Student: The target is glutaredoxin-1, with the sequence MAQQFVESRISFDKVVLFIKPTCPFCISAQKVLNKYQFKAGRLQIHDITSHPEASSVQDYLQQKTGARTVPRVFIGEKCIGGGSDVEQLERSGKLKDMLHNIAAI

The starting minibinder is GINVAGFEVRLVLSKEFSNIVEIKVRRDGEWYLALYDKNDPGELNWAGDSILRLFKPYERAIVAAVKEFIRAQ

Structure prediction before any mutation:
């Protein structure tokens, strides 16, 4: 079930990305996040194309977050948006603060 | 570039991924990025959520232009 796939993976203390492996925006977001030294298990990347109903996962993400685009990036239980939103948080210094606030780094 | 809904749009085939068309749309002096995946037709993957909100009314027109670009290749 698409809802279970998404909801079982999001956690208050983790950074979770839902991605497609052939998406340059997904690659860019991961590159930004990989600058940080995450505690074990606190950065998780989920390839939605591995789910048999990837479109249903995207539909649920649309319903939950307002967009079905990838990446879908969650810091804790909050969706921060897509790839450019991660990059903007990094440029402003806010990304580091958010990662500290959930004790992911 | 081409004109779509009053915006300058530039389209190029991705060198990294054969199924991807890279899209740049100019609005108010700024360039905004999106992708079109041939394997997921009929929709655009905007680089960020605020970008999506800016262009949602025009998405159908941009998709049509991308499809024409693909057909002309």

All structures and binding outcomes here are computed predictions, and none is measured.

What does Ala47→Phe do in the binder?

Tutor: It is predicted to diminish binding sharply. Ala47 sits in a loop against the target's Phe25, and its backbone hydrogen-bonds to the target's Gly83 and Ser84. With phenylalanine, no reliable bound arrangement emerges, probably because the ring cannot fit where the backbones come so close. The starting design remains the template, the best design so far and the basis for new mutations.

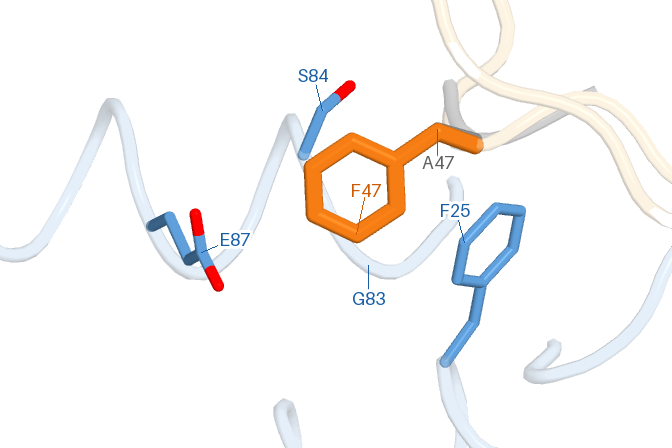
Ala47→Phe, with the old side chain gray, the new one orange, and target residues Phe25, Gly83, Ser84 and Glu87 blue. Only one of the repeated predictions is pictured each time, with dashes for its possible hydrogen bonds; the text counts only contacts that most of the models share.

Student: What about Leu35→Phe?

Tutor: This design is predicted to bind far worse, so the template stands. Leu35, on the binder's fourth strand, rests against the target's Pro24 and Phe25. Phenylalanine is also hydrophobic, yet leaves the binder's placement uncertain, which suggests limited room.

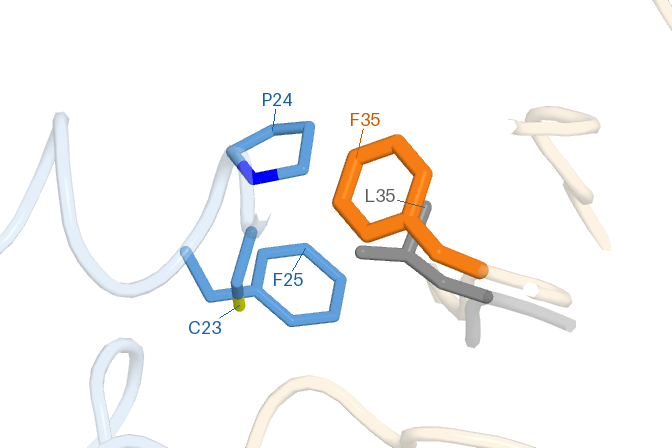
Leu35→Phe beside the target's Cys23, Pro24 and Phe25.

Student: And Arg60→Asp with Val63→Ile?

Tutor: The pair is expected to enhance affinity, and both mutations enter the template. These helix positions make no lasting contact with the target before or after, so the contacts do not explain the gain.

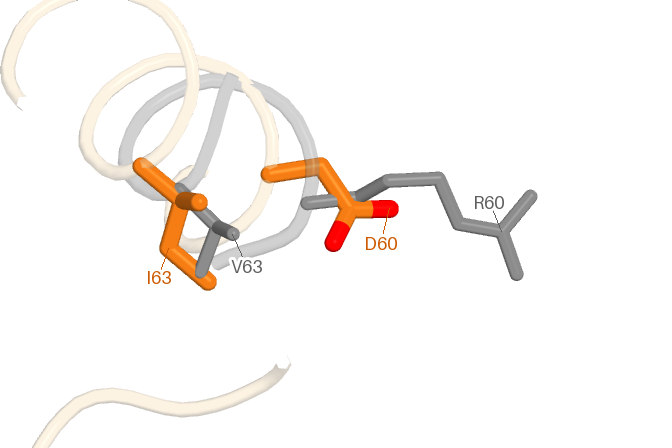
Arg60→Asp and Val63→Ile, with no target residue near enough to show.

Student: How does Asn19→Gln fare?

Tutor: It is predicted to boost binding and is kept. Asparagine in this loop only grazes the target's Thr22, whereas glutamine hydrogen-bonds to it. The extra methylene plausibly brings the amide within reach.

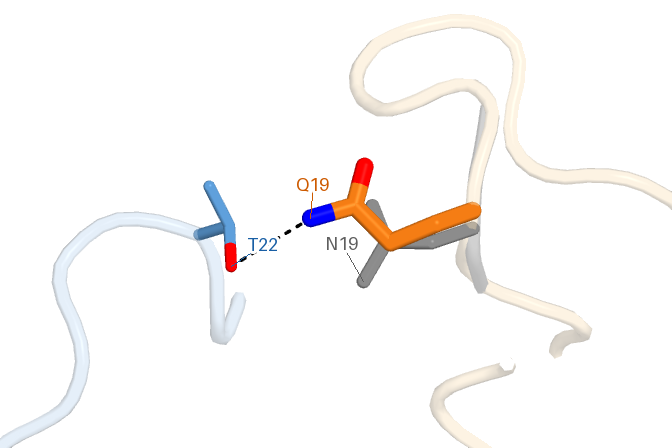
Asn19→Gln beside the target's Thr22.

Student: What happens with Asp37→Thr and Glu43→Trp?

Tutor: They are computed to be strongly unfavorable and are dropped. The binder's loop residue Glu43 forms a salt bridge with the target's Arg68, which tryptophan merely brushes. Strand position 37 loses its faint contact with the target's Thr22, and the binder's Gln19 loses its hydrogen bond there. The missing charge pair is a likely cause, though neither mutation is tested alone.

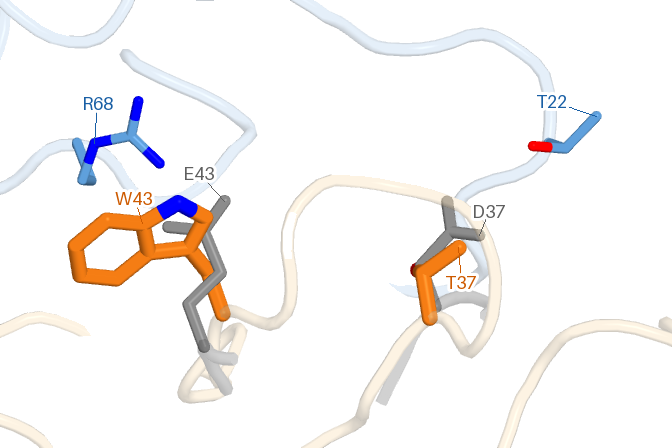
Glu43→Trp and Asp37→Thr with the target's Thr22 and Arg68.

Student: What does Leu35→Lys give?

Tutor: The design is predicted to bind much more weakly, so leucine stays. Its contact with the target's Pro24 and Phe25 gives way to an ill-defined complex. Burying a charge against those nonpolar rings is probably costly.

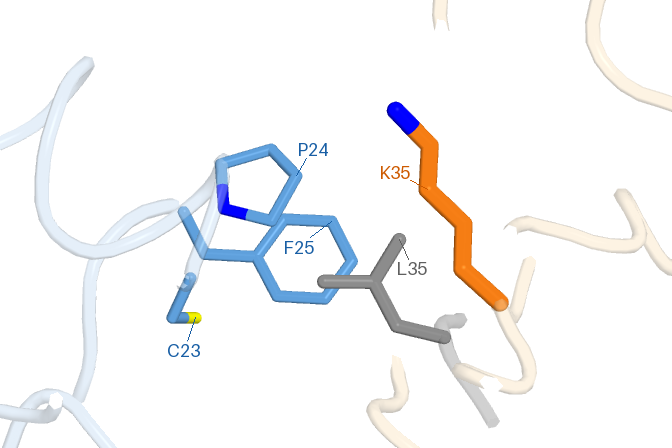
Leu35→Lys near the target's Cys23, Pro24 and Phe25.

Student: And Trp46→Asn?

Tutor: That is expected to reduce affinity greatly and is not kept. Trp46, in a binder loop, only skims the target's Phe25 and Thr69, yet with asparagine the binder has no convincing placement. Such light contacts hardly explain the loss; perhaps the large ring supports the loop's shape.

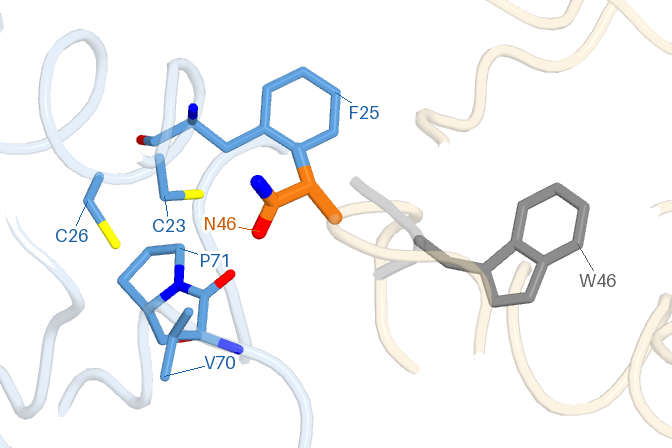
Trp46→Asn with the target's Cys23, Phe25, Cys26, Val70 and Pro71.

Student: How about Asp40→Gln with Leu44→Gly?

Tutor: These loop mutations are predicted to diminish binding severely, and the template is unchanged. The binder's Asp40 forms a salt bridge with the target's Lys20, and its Leu44 lightly meets the target's Thr69. The mutated binder cannot be placed reliably. Lost charge, a floppier loop or both could be responsible.

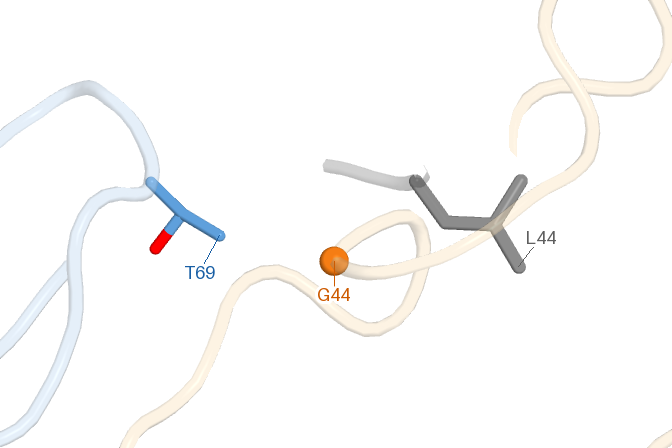
Leu44→Gly beside the target's Thr69.

Student: What comes of Leu33→Arg with Leu35→Ala?

Tutor: This design is predicted to bind more tightly and becomes the template. On the binder's fourth strand, Arg33 still lies against the target's Phe25 and adds a salt bridge to its Glu87. Arginine can do both because it has a hydrocarbon stem and a charged tip. Alanine preserves the contacts with the target's Pro24 and Phe25. The gain belongs to the pair, and comes even though the binder's Phe17 leaves that proline and its Gln19 stops hydrogen-bonding to the target's Thr22.

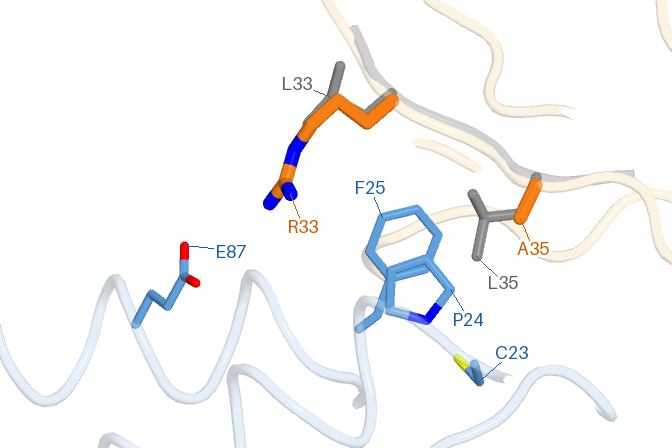
Leu35→Ala and Leu33→Arg with the target's Cys23, Pro24, Phe25 and Glu87.

Student: What about Ala34→Leu and Ala35→Arg?

Tutor: Together they are computed to be highly unfavorable, and neither is retained. The template's Ala34 grazes the target's Phe25, while its Ala35 nestles against the target's Pro24 and Phe25. Afterward, no dependable complex appears. A long, charged residue at 35 echoes the lysine result, although leucine may contribute.

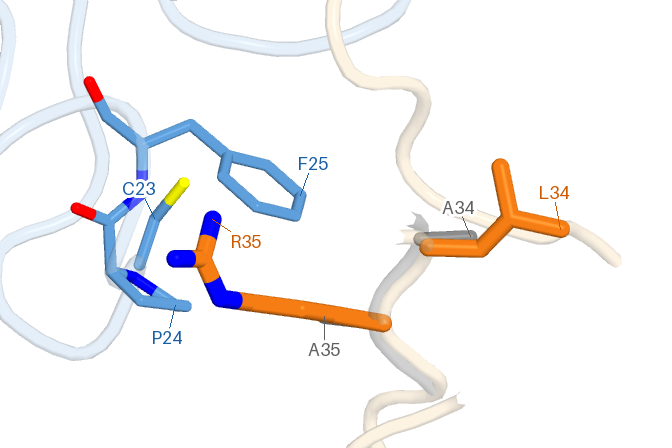
Ala35→Arg and Ala34→Leu overlaid on the template's pose, near the target's Cys23, Pro24 and Phe25.

Student: And Gln19→Asn with Glu30→Arg?

Tutor: The design is predicted to bind worse and is set aside. Either amide at binder position 19 now only brushes the target's Thr22, and strand position 30 has no stable target contact either way. The result agrees with the earlier preference for glutamine, but the contacts do not explain it.

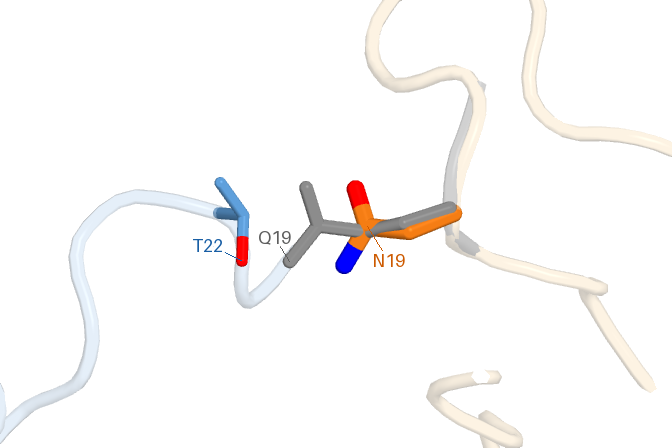
Gln19→Asn beside the target's Thr22.

Student: What does Leu54→Lys do?

Tutor: It is expected to leave affinity about the same, so the template keeps leucine. Neither side chain at this helix position consistently reaches the target.

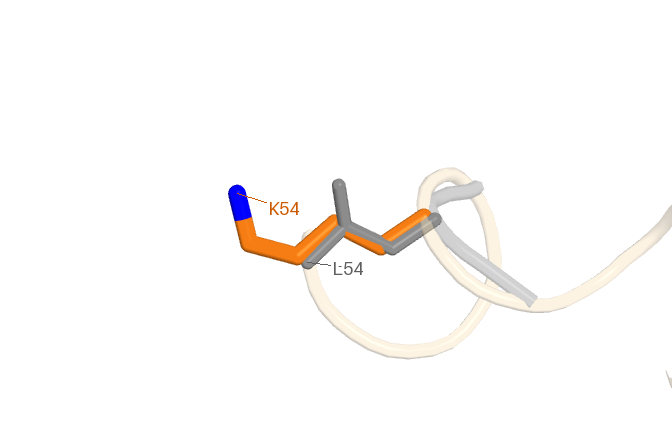
Leu54→Lys, with no target residue close enough to draw.

Student: How do Ala35→Ser and Asn45→Asp fare?

Tutor: They are expected to reduce affinity steeply and are discarded. Serine keeps alanine's contacts with the target's Pro24 and Phe25. The binder's loop residue Asn45 lies against the target's Thr69 and Val70 and hydrogen-bonds to that valine's backbone; aspartate trades all this for contact with the target's Cys23. Losing the amide's hydrogen-bond donor may be the reason, but serine could share the blame.

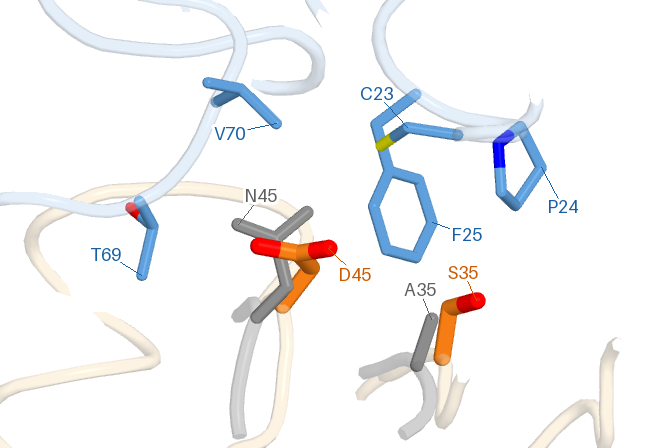
Asn45→Asp and Ala35→Ser with the target's Cys23, Pro24, Phe25, Thr69 and Val70.

Student: What about Arg33→Val?

Tutor: It is predicted to diminish binding, so arginine stays. Valine still meets the target's Phe25 but cannot form the salt bridge with its Glu87. This suggests that arginine's charge or reach is useful here.

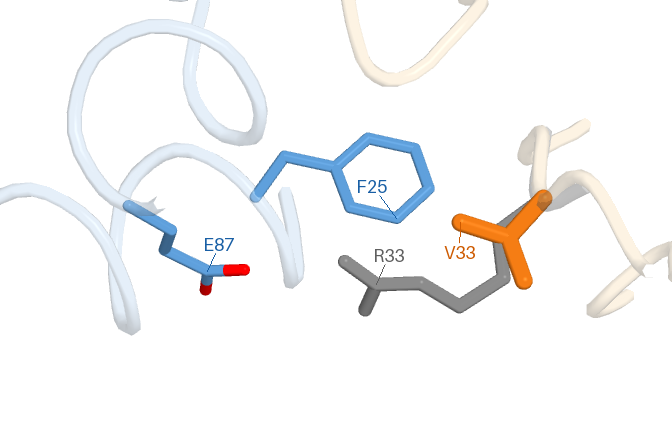
Arg33→Val with the target's Phe25 and Glu87.

Student: And Glu22→Asp?

Tutor: It is computed to be roughly neutral and is not adopted. Glutamate on the binder's third strand has no persistent target contact, while aspartate just reaches the target's Pro24. The bridge from the binder's Arg33 to the target's Glu87 also disappears, so that bridge may not be arginine's whole advantage.

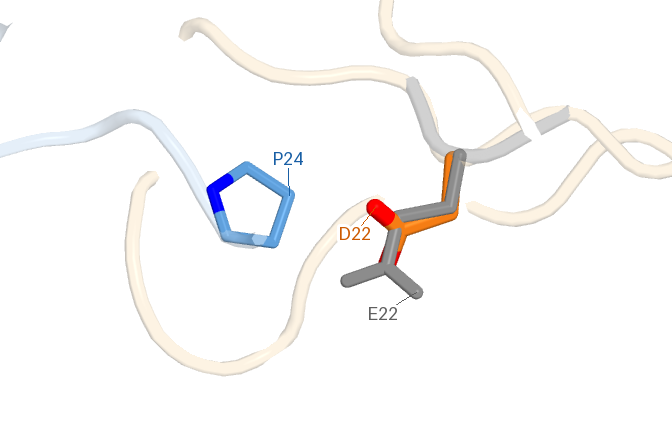
Glu22→Asp near the target's Pro24.

Student: What happens with Ala35→Phe and Asn45→Ile?

Tutor: The design is predicted to bind far more weakly, leaving the template as it is. Contacts with the target's Pro24, Phe25, Thr69 and Val70 give way to an uncertain arrangement. Phenylalanine probably crowds the site again, and isoleucine has no side-chain group that can hydrogen-bond to the target's backbone.

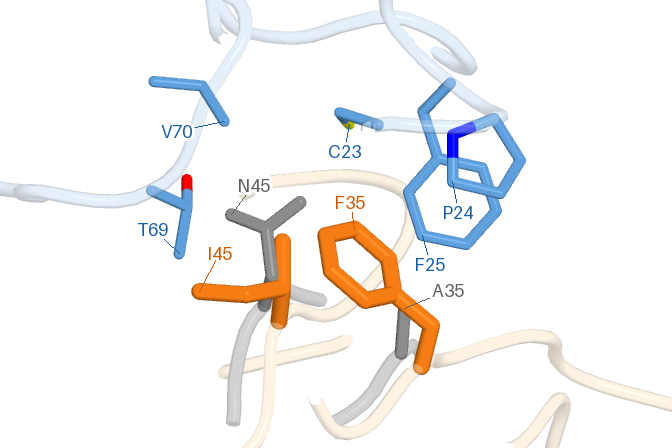
Asn45→Ile and Ala35→Phe with the target's Cys23, Pro24, Phe25, Thr69 and Val70.

Student: How about Asp40→Glu with Leu44→Glu?

Tutor: This pair is computed to be very unfavorable and is dropped. The template's Asp40 pairs with the target's Lys20, and its Leu44 skims the target's Thr69, but the new design has no well-defined binding position. Since position 40 stays negative, its added length or the new charge at 44 may be responsible.

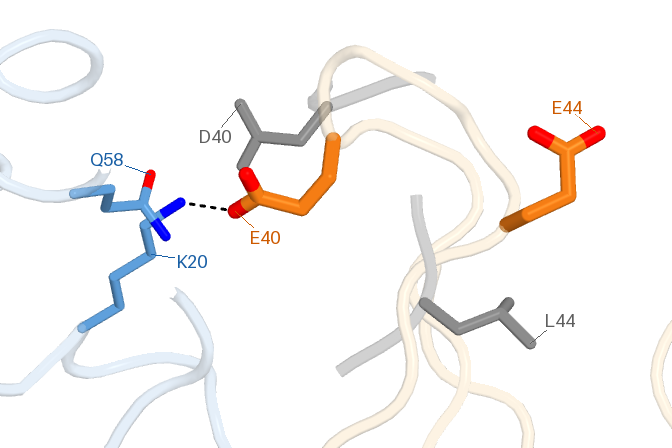
Asp40→Glu and Leu44→Glu with the target's Lys20 and Gln58.

Student: Which design is best overall?

Tutor: The one carrying Asn19→Gln, Leu33→Arg, Leu35→Ala, Arg60→Asp and Val63→Ile. It is predicted to bind far better than the start, with a confidently modelled interface.

Its sequence is GINVAGFEVRLVLSKEFSQIVEIKVRRDGEWYRAAYDKNDPGELNWAGDSILRLFKPYEDAIIAAVKEFIRAQ

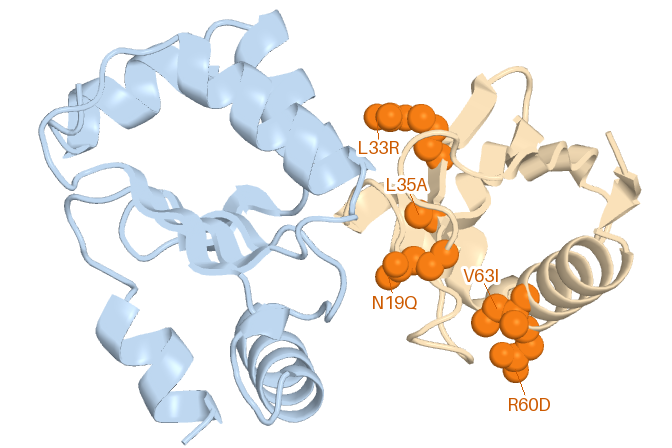
The final complex, with the target pale blue, the binder pale orange, and side chains that differ from the start as orange spheres.

Student: What does this target want from a binder?

Tutor: Against the target's Pro24 and Phe25, the predictions favor a compact nonpolar residue at binder position 35, with arginine at 33 reaching from that phenylalanine to the target's Glu87. They favor keeping the binder's Asn45 against the target's Val70, and a small Ala47, so that the backbone of binder residues 47 to 49 can hydrogen-bond to the target's Gly83, Ser84 and Asp85.

The favored design also pairs its acidic Asp40, Glu43 and Asp49 with the target's Lys20, Arg68 and Arg72, respectively, though the first two change only alongside other mutations and the third never changes. Despite light contacts, the binder's Trp46 and Gln19 are both preferred to asparagine.

The predictions argue against aromatic bulk at binder positions 35 and 47, positive charge at 35, and disturbing the loop from 40 to 47, where every design with a mutation is expected to lose much of its affinity.